A tryptophan in a loop, flanked by proline and isoleucine, was the most distinctive residue of this site on a putative chaperone protein from Escherichia coli. The binder was a 74-residue, two-helix minibinder. Every structure here, and every gain, loss or tie, was computed rather than measured.

Target sequence: MGQGDAMYELGKYYLTNNDDPENNAEAIQWLTGAAQRGRIEAIFLLAEMYLYGTKDIAKDENHALHWYEKATRLGSTEAQHQTAAMYAQGTGTKIDNKQAWMWLTIAGNNNPWIEKDALRCLMSEQDIQDAEQTAANCKRLLRI

Starting binder: MKIEILAEIFQRQMDRLIKRFEEKFEKLLKKIKDKGDDKEAEEAIEFFFRKFYHQIKKIIQFYKRAYIQLKKKE

Modelled complex:
Amino acid sequence: MGQGDAMYELGKYYLTNNDDPENNAEAIQWLTGAAQRGRIEAIFLLAEMYLYGTKDIAKDENHALHWYEKATRLGSTEAQHQTAAMYAQGTGTKIDNKQAWMWLTIAGNNNPWIEKDALRCLMSEQDIQDAEQTAANCKRLLRI
Amino acid sequence: MKIEILAEIFQRQMDRLIKRFEEKFEKLLKKIKDKGDDKEAEEAIEFFFRKFYHQIKKIIQFYKRAYIQLKKKE
């Protein structure tokens, strides 16, 4: 069992035994360590807690985006859809429709948060062409 | 694009979103049944609806912008 796997399991343990505020701080510490090591499940758990907030974590959409972007660059299709949505909606970031289009193109269809056809309403043909070129370059560089 | 088409896109998106949340809520209720802890159940349900509300708000804001953009092109 690698360190990231053990850290993730410890984080989950403390998260489910959260009656004690000290256990919540422990959960976050272990999950952050696992997420830093690229454990996708830890990244999603931590990002979700920041995105929506919990009783113990103040909502921080920008912090959540940084974690989703890490998972996105690691090739997670689910994270790519989430990151695209956040850019199109201005969640944790300034609205960036070209960035959103790029990740929708890379991740493929079936995004639950944004319809690509609706996003097209907010973009010029040049914006779309630029985003498509960036998507192609990004796929090549990330080998995904 | 016509405004009628934007409304159709919105309707399709909302239908899929609601179905997705219904499925996730059903799974949550099954998990809570197995646990039996009322405090834990309350926290899980509150968090679920916080997520739902957050996403609905973002989608509504997005379609308001799309509508405004289409009106500018008239």

The binder's first helix lay along the target loop holding Pro112, Trp113 and Glu115. Its second ran past target Glu48, Tyr52 and Glu61 to a nonpolar patch around Ala88, Ala118 and Leu122. Each variant was built on, and compared with, the template, meaning the best design so far. Edited positions always belong to the binder.

## Variant 1: positions 1 and 50

Met1Lys + Arg50Tyr scored level with the template and was not kept. The binder's N-terminal residue let go of target Cys121. Tyr50 rested against target Tyr52, as the arginine had, but lacked its hydrogen bond to the backbone of target Gly53. Neither lost contact appeared essential.

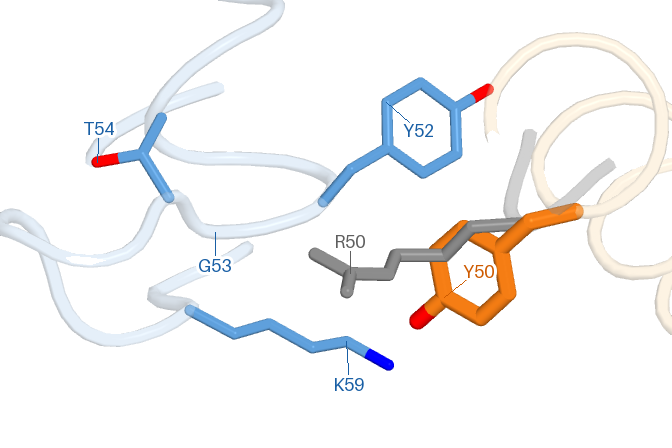
Arg50Tyr near target Tyr52 and Gly53, with the old side chain gray, the new one orange and target residues blue. Only one of the repeated predictions is pictured each time, with dashes for its possible hydrogen bonds; the discussion ignores those that don't recur across predictions.

## Variant 2: positions 13 and 62

Gln13Ser + Phe62Tyr was predicted to impair binding severely. Serine was too short to retain the glutamine's hydrogen bond to the target Trp113 backbone. Phe62 had sat among target Ala88, Ile114, Ala118, Leu119 and Leu122; tyrosine bonded to the Leu119 backbone but lost Ala118. A hydroxyl may be costly in such greasy surroundings, though either edit could have been responsible.

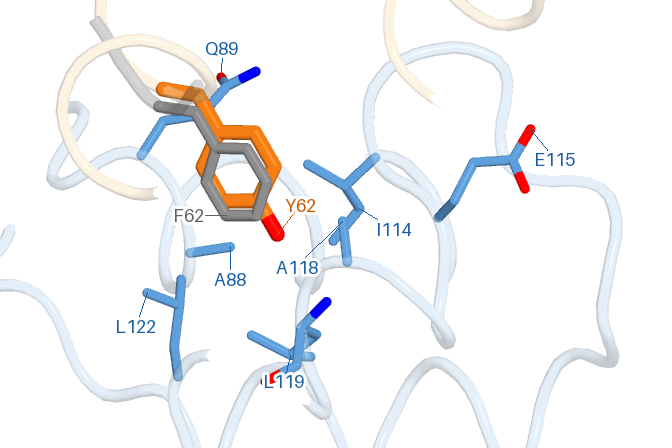
Phe62Tyr among target Ala88, Ile114, Ala118, Leu119 and Leu122.

## Variant 3: positions 20, 50 and 55

Arg20Trp + Arg50Ser + Gln55Phe left predicted affinity essentially unchanged. Trp20 touched target Trp113 as well as Pro112, while Ser50 fell out of contact. Phe55 replaced a hydrogen bond to target Tyr52 with packing against Tyr52 and Gln82. Gains and losses may have cancelled.

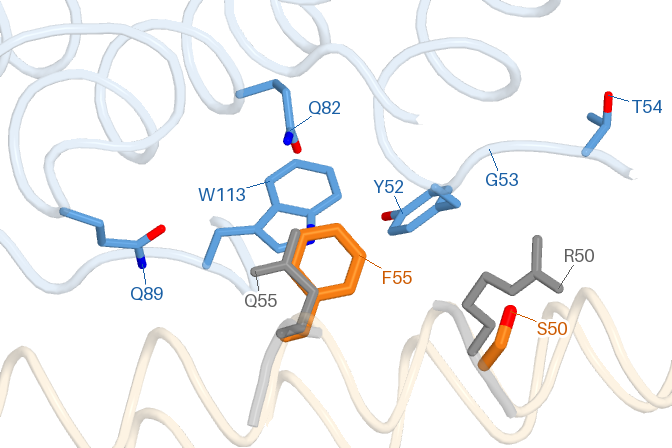
Gln55Phe and Arg50Ser with target Tyr52, Gly53, Gln82 and Trp113.

## Variant 4: positions 16 and 74

With Arg16Lys + Glu74Gln, the score held steady. Lysine preserved the arginine's salt bridge to target Glu115, as one might expect of a swap that conserves charge. The binder's C-terminal residue had no lasting contact in either form.

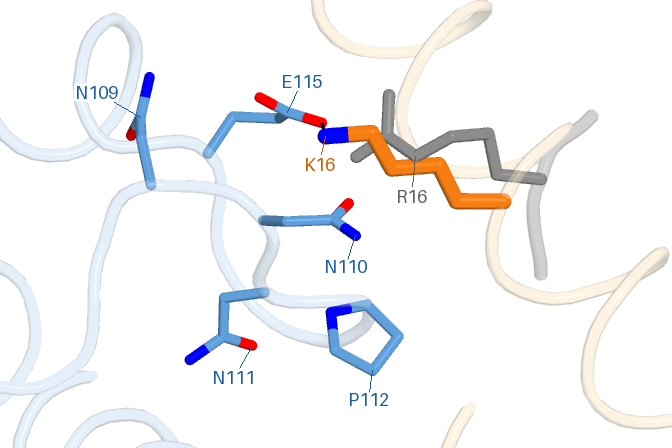
Arg16Lys beside target Glu115.

## Variant 5: positions 21 and 59

Phe21Ile + Ile59Asn was neither superior nor inferior by the score. Ile21 lost the phenylalanine's contact with target Trp113, while Asn59 hydrogen-bonded to that residue's backbone, which isoleucine had only grazed. The salt bridge from binder Lys58 to target Glu61 also disappeared, with no net penalty.

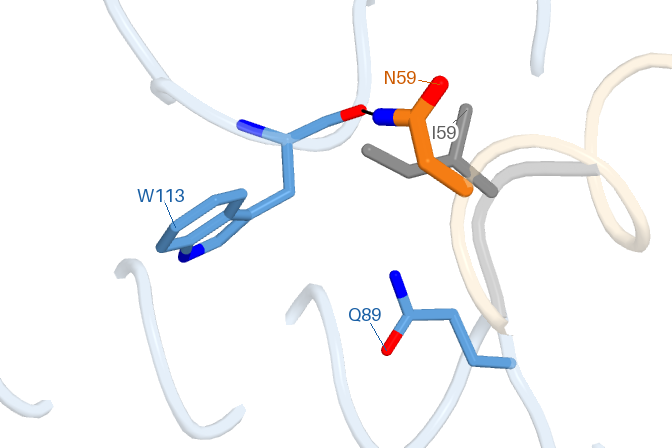
Ile59Asn near target Gln89 and Trp113.

## Variant 6: positions 50 and 55

Arg50Val + Gln55Phe scored below the template. Val50 still touched target Tyr52 but could not bond to the Gly53 backbone. Phe55 now met only target Trp113, and binder His54 and Lys58 both lost their links to target Glu61. The same phenylalanine had been tolerated in variant 3, so its company evidently mattered, perhaps including the tryptophan at binder position 20.

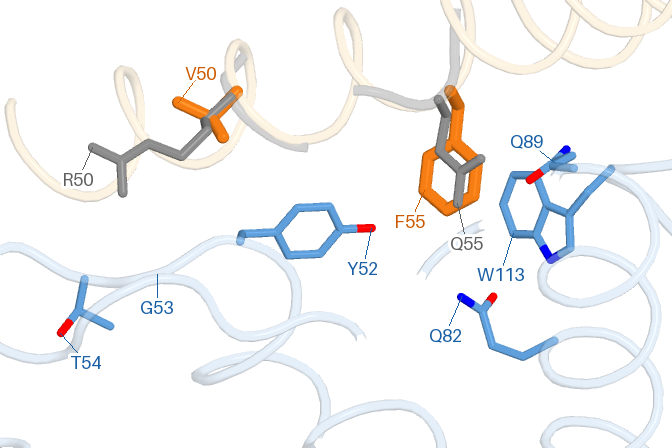
Gln55Phe and Arg50Val with target Tyr52, Gly53 and Trp113.

## Variant 7: positions 6, 55 and 63

Leu6Ile + Gln55Val + Tyr63Trp was expected to reduce affinity. Position 6 had hardly engaged the target, and Trp63 lay against target Ala118 as the tyrosine had. Val55 stayed on target Trp113 but offered nothing to Tyr52. The missing hydrogen bond was one plausible cost, and the bulkier ring at 63 another.

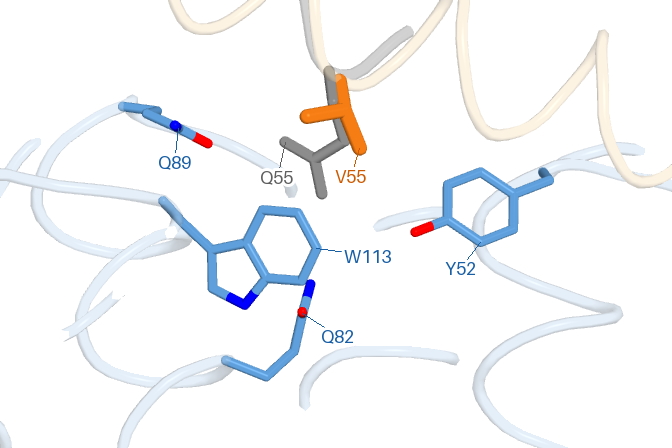
Gln55Val with target Tyr52 and Trp113.

## Variant 8: positions 6, 13 and 58

Leu6Phe + Gln13Thr + Lys58Gln scored about the same as the template. Phe6 found no partner, and Thr13 leaned on target Trp113 without bonding to its backbone. Gln58 exchanged the salt bridge with target Glu61 for a hydrogen bond to Thr91, suggesting that a neutral polar side chain could serve there.

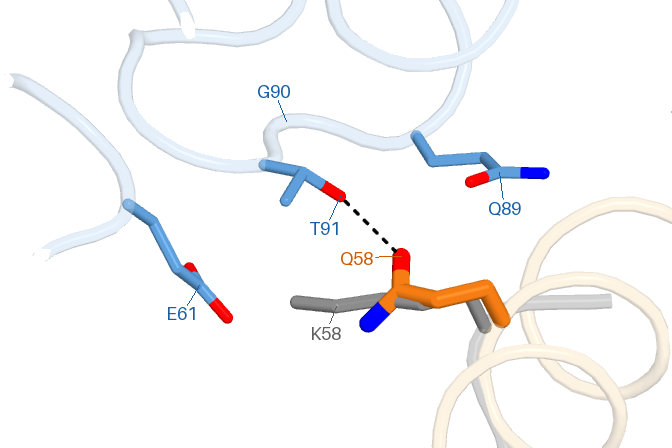
Lys58Gln among target Glu61, Gln89 and Thr91.

## Variant 9: positions 51 and 70

By the score, Lys51Arg + Leu70Tyr was inferior. Arg51 kept the salt bridge to target Glu48 and the contact with Tyr52, but packed less against the glutamate. Tyr70 lost the leucine's contact with target Cys121. Poorer fit at either end of the site could have accounted for the decline.

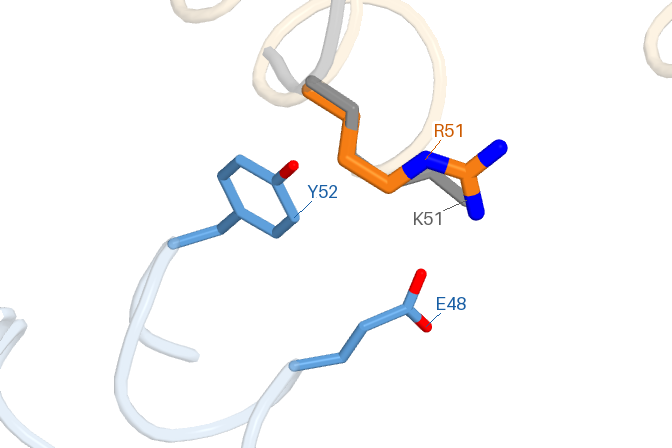
Lys51Arg with target Glu48 and Tyr52.

## Variant 10: positions 16, 21 and 66

No real change in binding was predicted for Arg16Lys + Phe21His + Ala66Thr. Lys16 again paired with target Glu115, and Thr66 reached target Leu122 more fully than alanine had. His21 lost touch with target Trp113, reinforcing the impression that the phenylalanine's contact was dispensable.

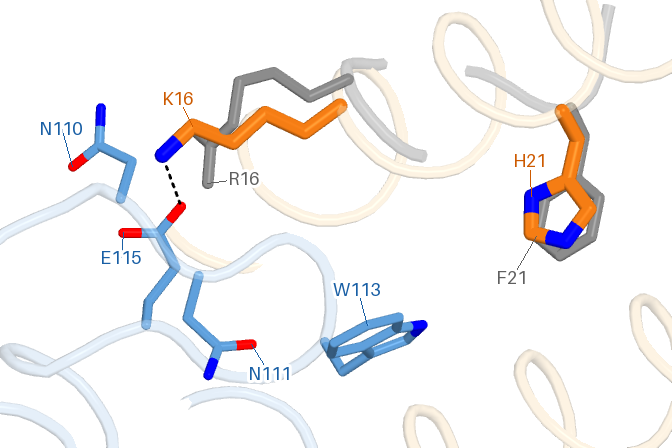
Arg16Lys and Phe21His with target Asn110, Trp113 and Glu115.

## Variant 11: positions 1, 13 and 58

Met1Lys + Gln13Arg + Lys58Met was predicted to impair binding. Lys1 again left target Cys121. Arg13 formed a salt bridge with target Glu115, but binder Arg16 lost its own, and binder Leu17 and Phe21 came off target Trp113. Met58 held target Gln89 while giving up Glu61 and Thr91. The new ion pair apparently just replaced an existing one.

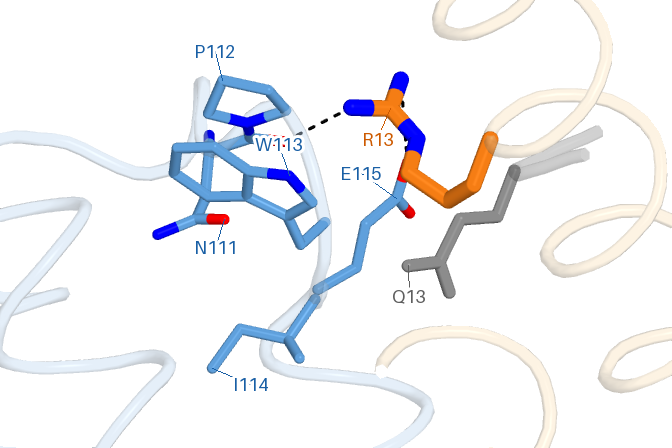
Gln13Arg with target Asn111, Trp113 and Glu115.

## Variant 12: positions 58 and 66

Lys58Tyr + Ala66Phe scored far below the template. Tyr58 turned the salt bridge with target Glu61 into a hydrogen bond, and Phe66 reached target Ala118 and Cys121, well beyond alanine's light touch. Binder His54 meanwhile lost target Leu51. The added rings may have crowded the second helix, but the contacts did not explain so large a drop.

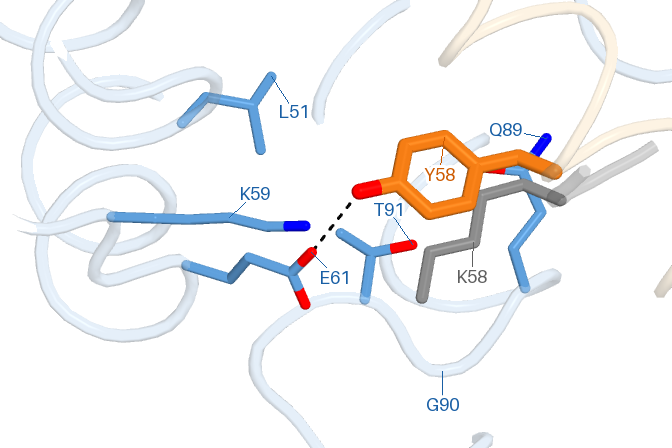
Lys58Tyr among target Glu61, Gln89 and Thr91.

## Variant 13: positions 39, 47 and 65

Lys39Ile + Phe47Tyr + Arg65Asp was expected to leave affinity much as it was. Ile39 removed a positive charge near target Lys55. Tyr47 hydrogen-bonded to target Glu48 in place of packing against Glu48 and Tyr52. Asp65 lost the arginine's hold on target Ala88 and Ile95. Relief of charge repulsion may have offset these losses.

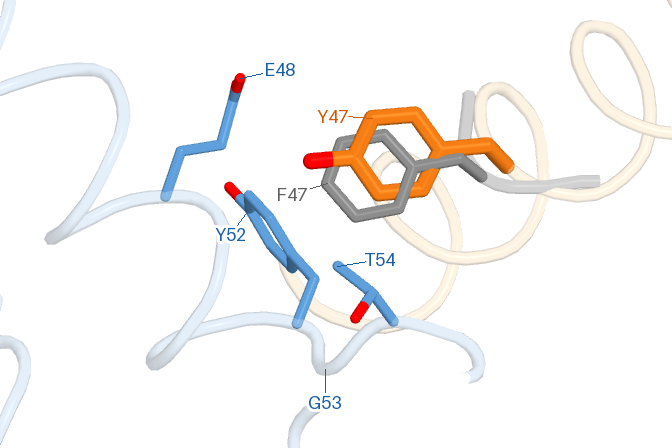
Phe47Tyr with target Glu48 and Tyr52.

## Variant 14: positions 13 and 20

Gln13His + Arg20Tyr scored above the template and replaced it. His13 moved the backbone hydrogen bond from target Trp113 to Pro112 and added contact with Ile114. Tyr20 covered both target Pro112 and Trp113, where arginine had met only the proline. Aromatic faces suit proline and indole rings, so the pair plausibly fitted this loop more closely, although their contributions were not separated.

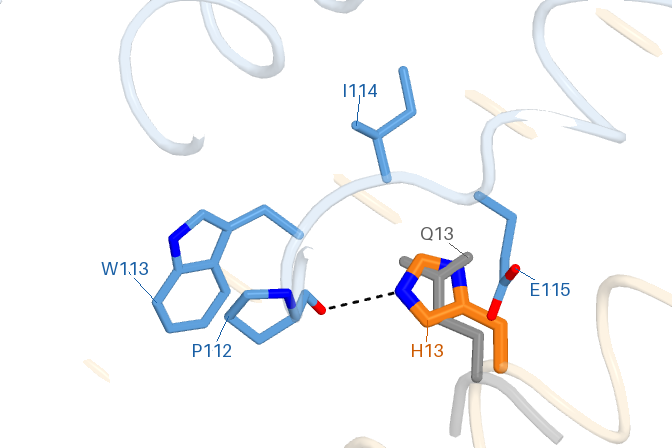
Gln13His against target Pro112, Trp113, Ile114 and Glu115.

## Variant 15: positions 20 and 63

Tyr20Arg + Tyr63Lys was inferior by the score to the new template. Restoring arginine at 20 forfeited the contact with target Trp113. Lys63 left target Ala118 for a salt bridge with Glu115. That ion pair seemingly could not pay for the removal of both aromatic rings.

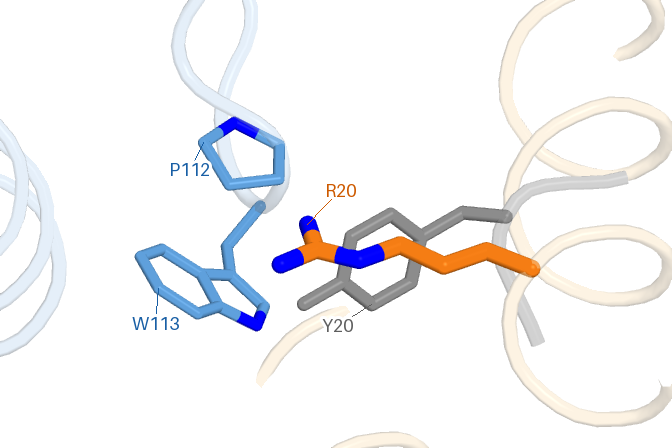
Tyr20Arg with target Pro112 and Trp113.

## Variant 16: positions 9, 16 and 52

Ile9Thr + Arg16Asn + Phe52Val was expected to enhance affinity, and became the template. Thr9 touched target Glu115, Asp117 and Ala118 just as isoleucine had, but a small polar group may suit those acidic neighbors better. Asn16 gave up the Glu115 salt bridge and a backbone bond to target Asn111, and binder position 52 stayed out of contact. Elsewhere, binder Gln55 gained a hydrogen bond to target Gln82, and binder Leu6 and Leu70 settled against target Ala118 and Cys121, hinting at a subtle reseating of the helices.

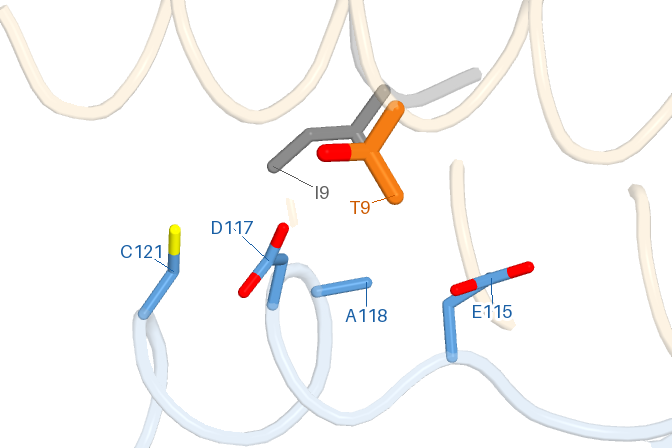
Ile9Thr with target Glu115, Asp117 and Ala118.

## Variant 17: positions 9, 20 and 65

For Thr9Met + Tyr20Gly + Arg65Tyr, a large loss of affinity was predicted. Met9 lost target Glu115, and Tyr65 touched target Ile95 and Leu122 but lacked the bond to the Ala88 backbone. Gly20 abandoned target Pro112 and Trp113 altogether. Since glycine also tends to destabilize helices, it was a likely contributor.

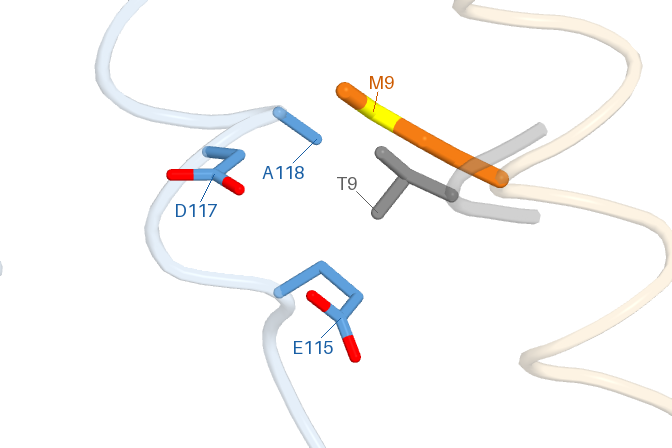
Thr9Met with target Glu115, Asp117 and Ala118.

## Variant 18: positions 63 and 69

Tyr63Phe + Gln69Arg proved far inferior by the score. Phe63 still met target Ala118, and Arg69 still met target Leu122. Farther away, binder Lys51 lost target Trp113 and binder Gln55 lost its bond to target Gln82. The local contacts offered little explanation for a decline of this size.

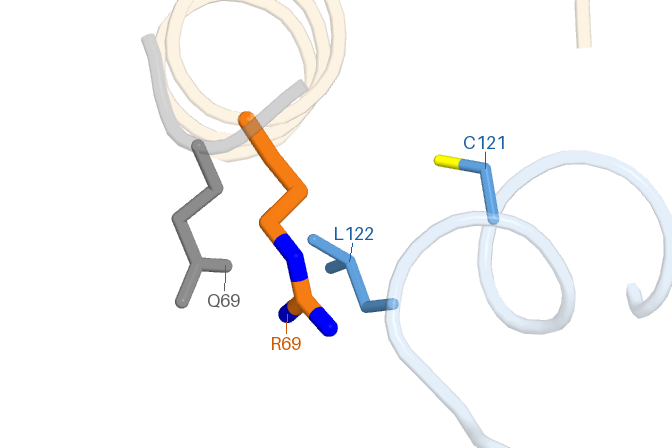
Gln69Arg near target Cys121 and Leu122.

## Variant 19: positions 47, 54 and 62

Phe47Val + His54Val + Phe62Tyr scored below the template. Phe47 had spanned target Glu48, Met49, Tyr52 and Thr54, none of which valine reached. Val54 kept target Tyr52 but lost Leu51, and Tyr62 slipped off target Ile114 and Ala118. All three edits thinned the packing, so none could be singled out.

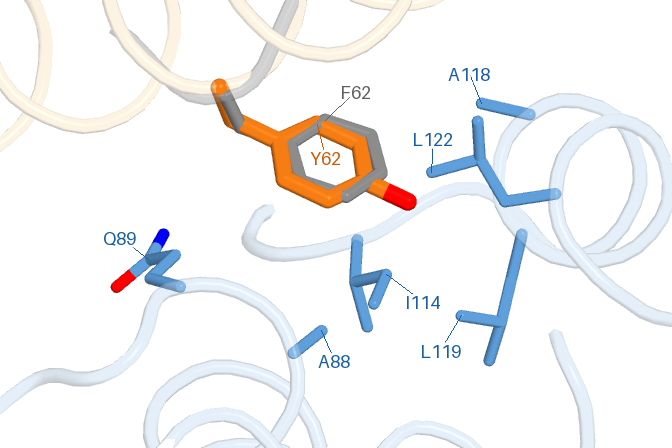
Phe62Tyr with target Ala88, Gln89, Ile114, Ala118 and Leu122.

## What the target wants

The best design was variant 16, carrying Ile9Thr + Gln13His + Arg16Asn + Arg20Tyr + Phe52Val. It scored far above the starting binder, and its interface was modelled with confidence.

Final binder: MKIEILAETFQRHMDNLIKYFEEKFEKLLKKIKDKGDDKEAEEAIEFFFRKVYHQIKKIIQFYKRAYIQLKKKE

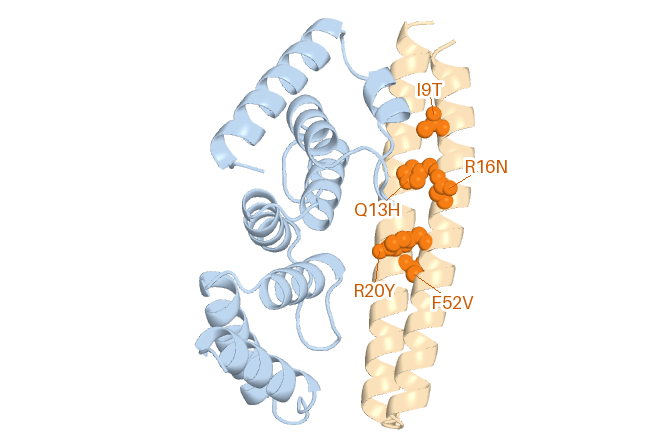
The whole final complex, with the target pale blue, the binder pale orange and side chains that differ from the start shown as orange spheres.

Every variant combined edits, so these preferences are inferences. On the binder's first helix, the predictions favored rings against the target's Pro112–Trp113 loop: histidine at 13, bonding to the backbone, and tyrosine at 20, supported by Leu17. Small, polar threonine suited position 9, beside target Glu115 and Asp117. A positive charge at binder position 16 was unnecessary, and new salt bridges to Glu115 from 13 or 63 came only in lower-scoring variants.

On the second helix, the predictions favored an aromatic at 47 and Lys51 by target Glu48, with His54 and a hydrogen-bonding Gln55 around target Tyr52. Position 58 fared best with flexible, polar lysine or glutamine. Binder Phe62 anchored the nonpolar patch, with Tyr63, a small residue at 66, Gln69 and Leu70 lining target Ala118, Cys121 and Leu122.

The predictions argued against tyrosine at binder position 62, any of the tested replacements for Tyr63, large rings at 58, 66 or 70, and stripping the ring from 20 or 47.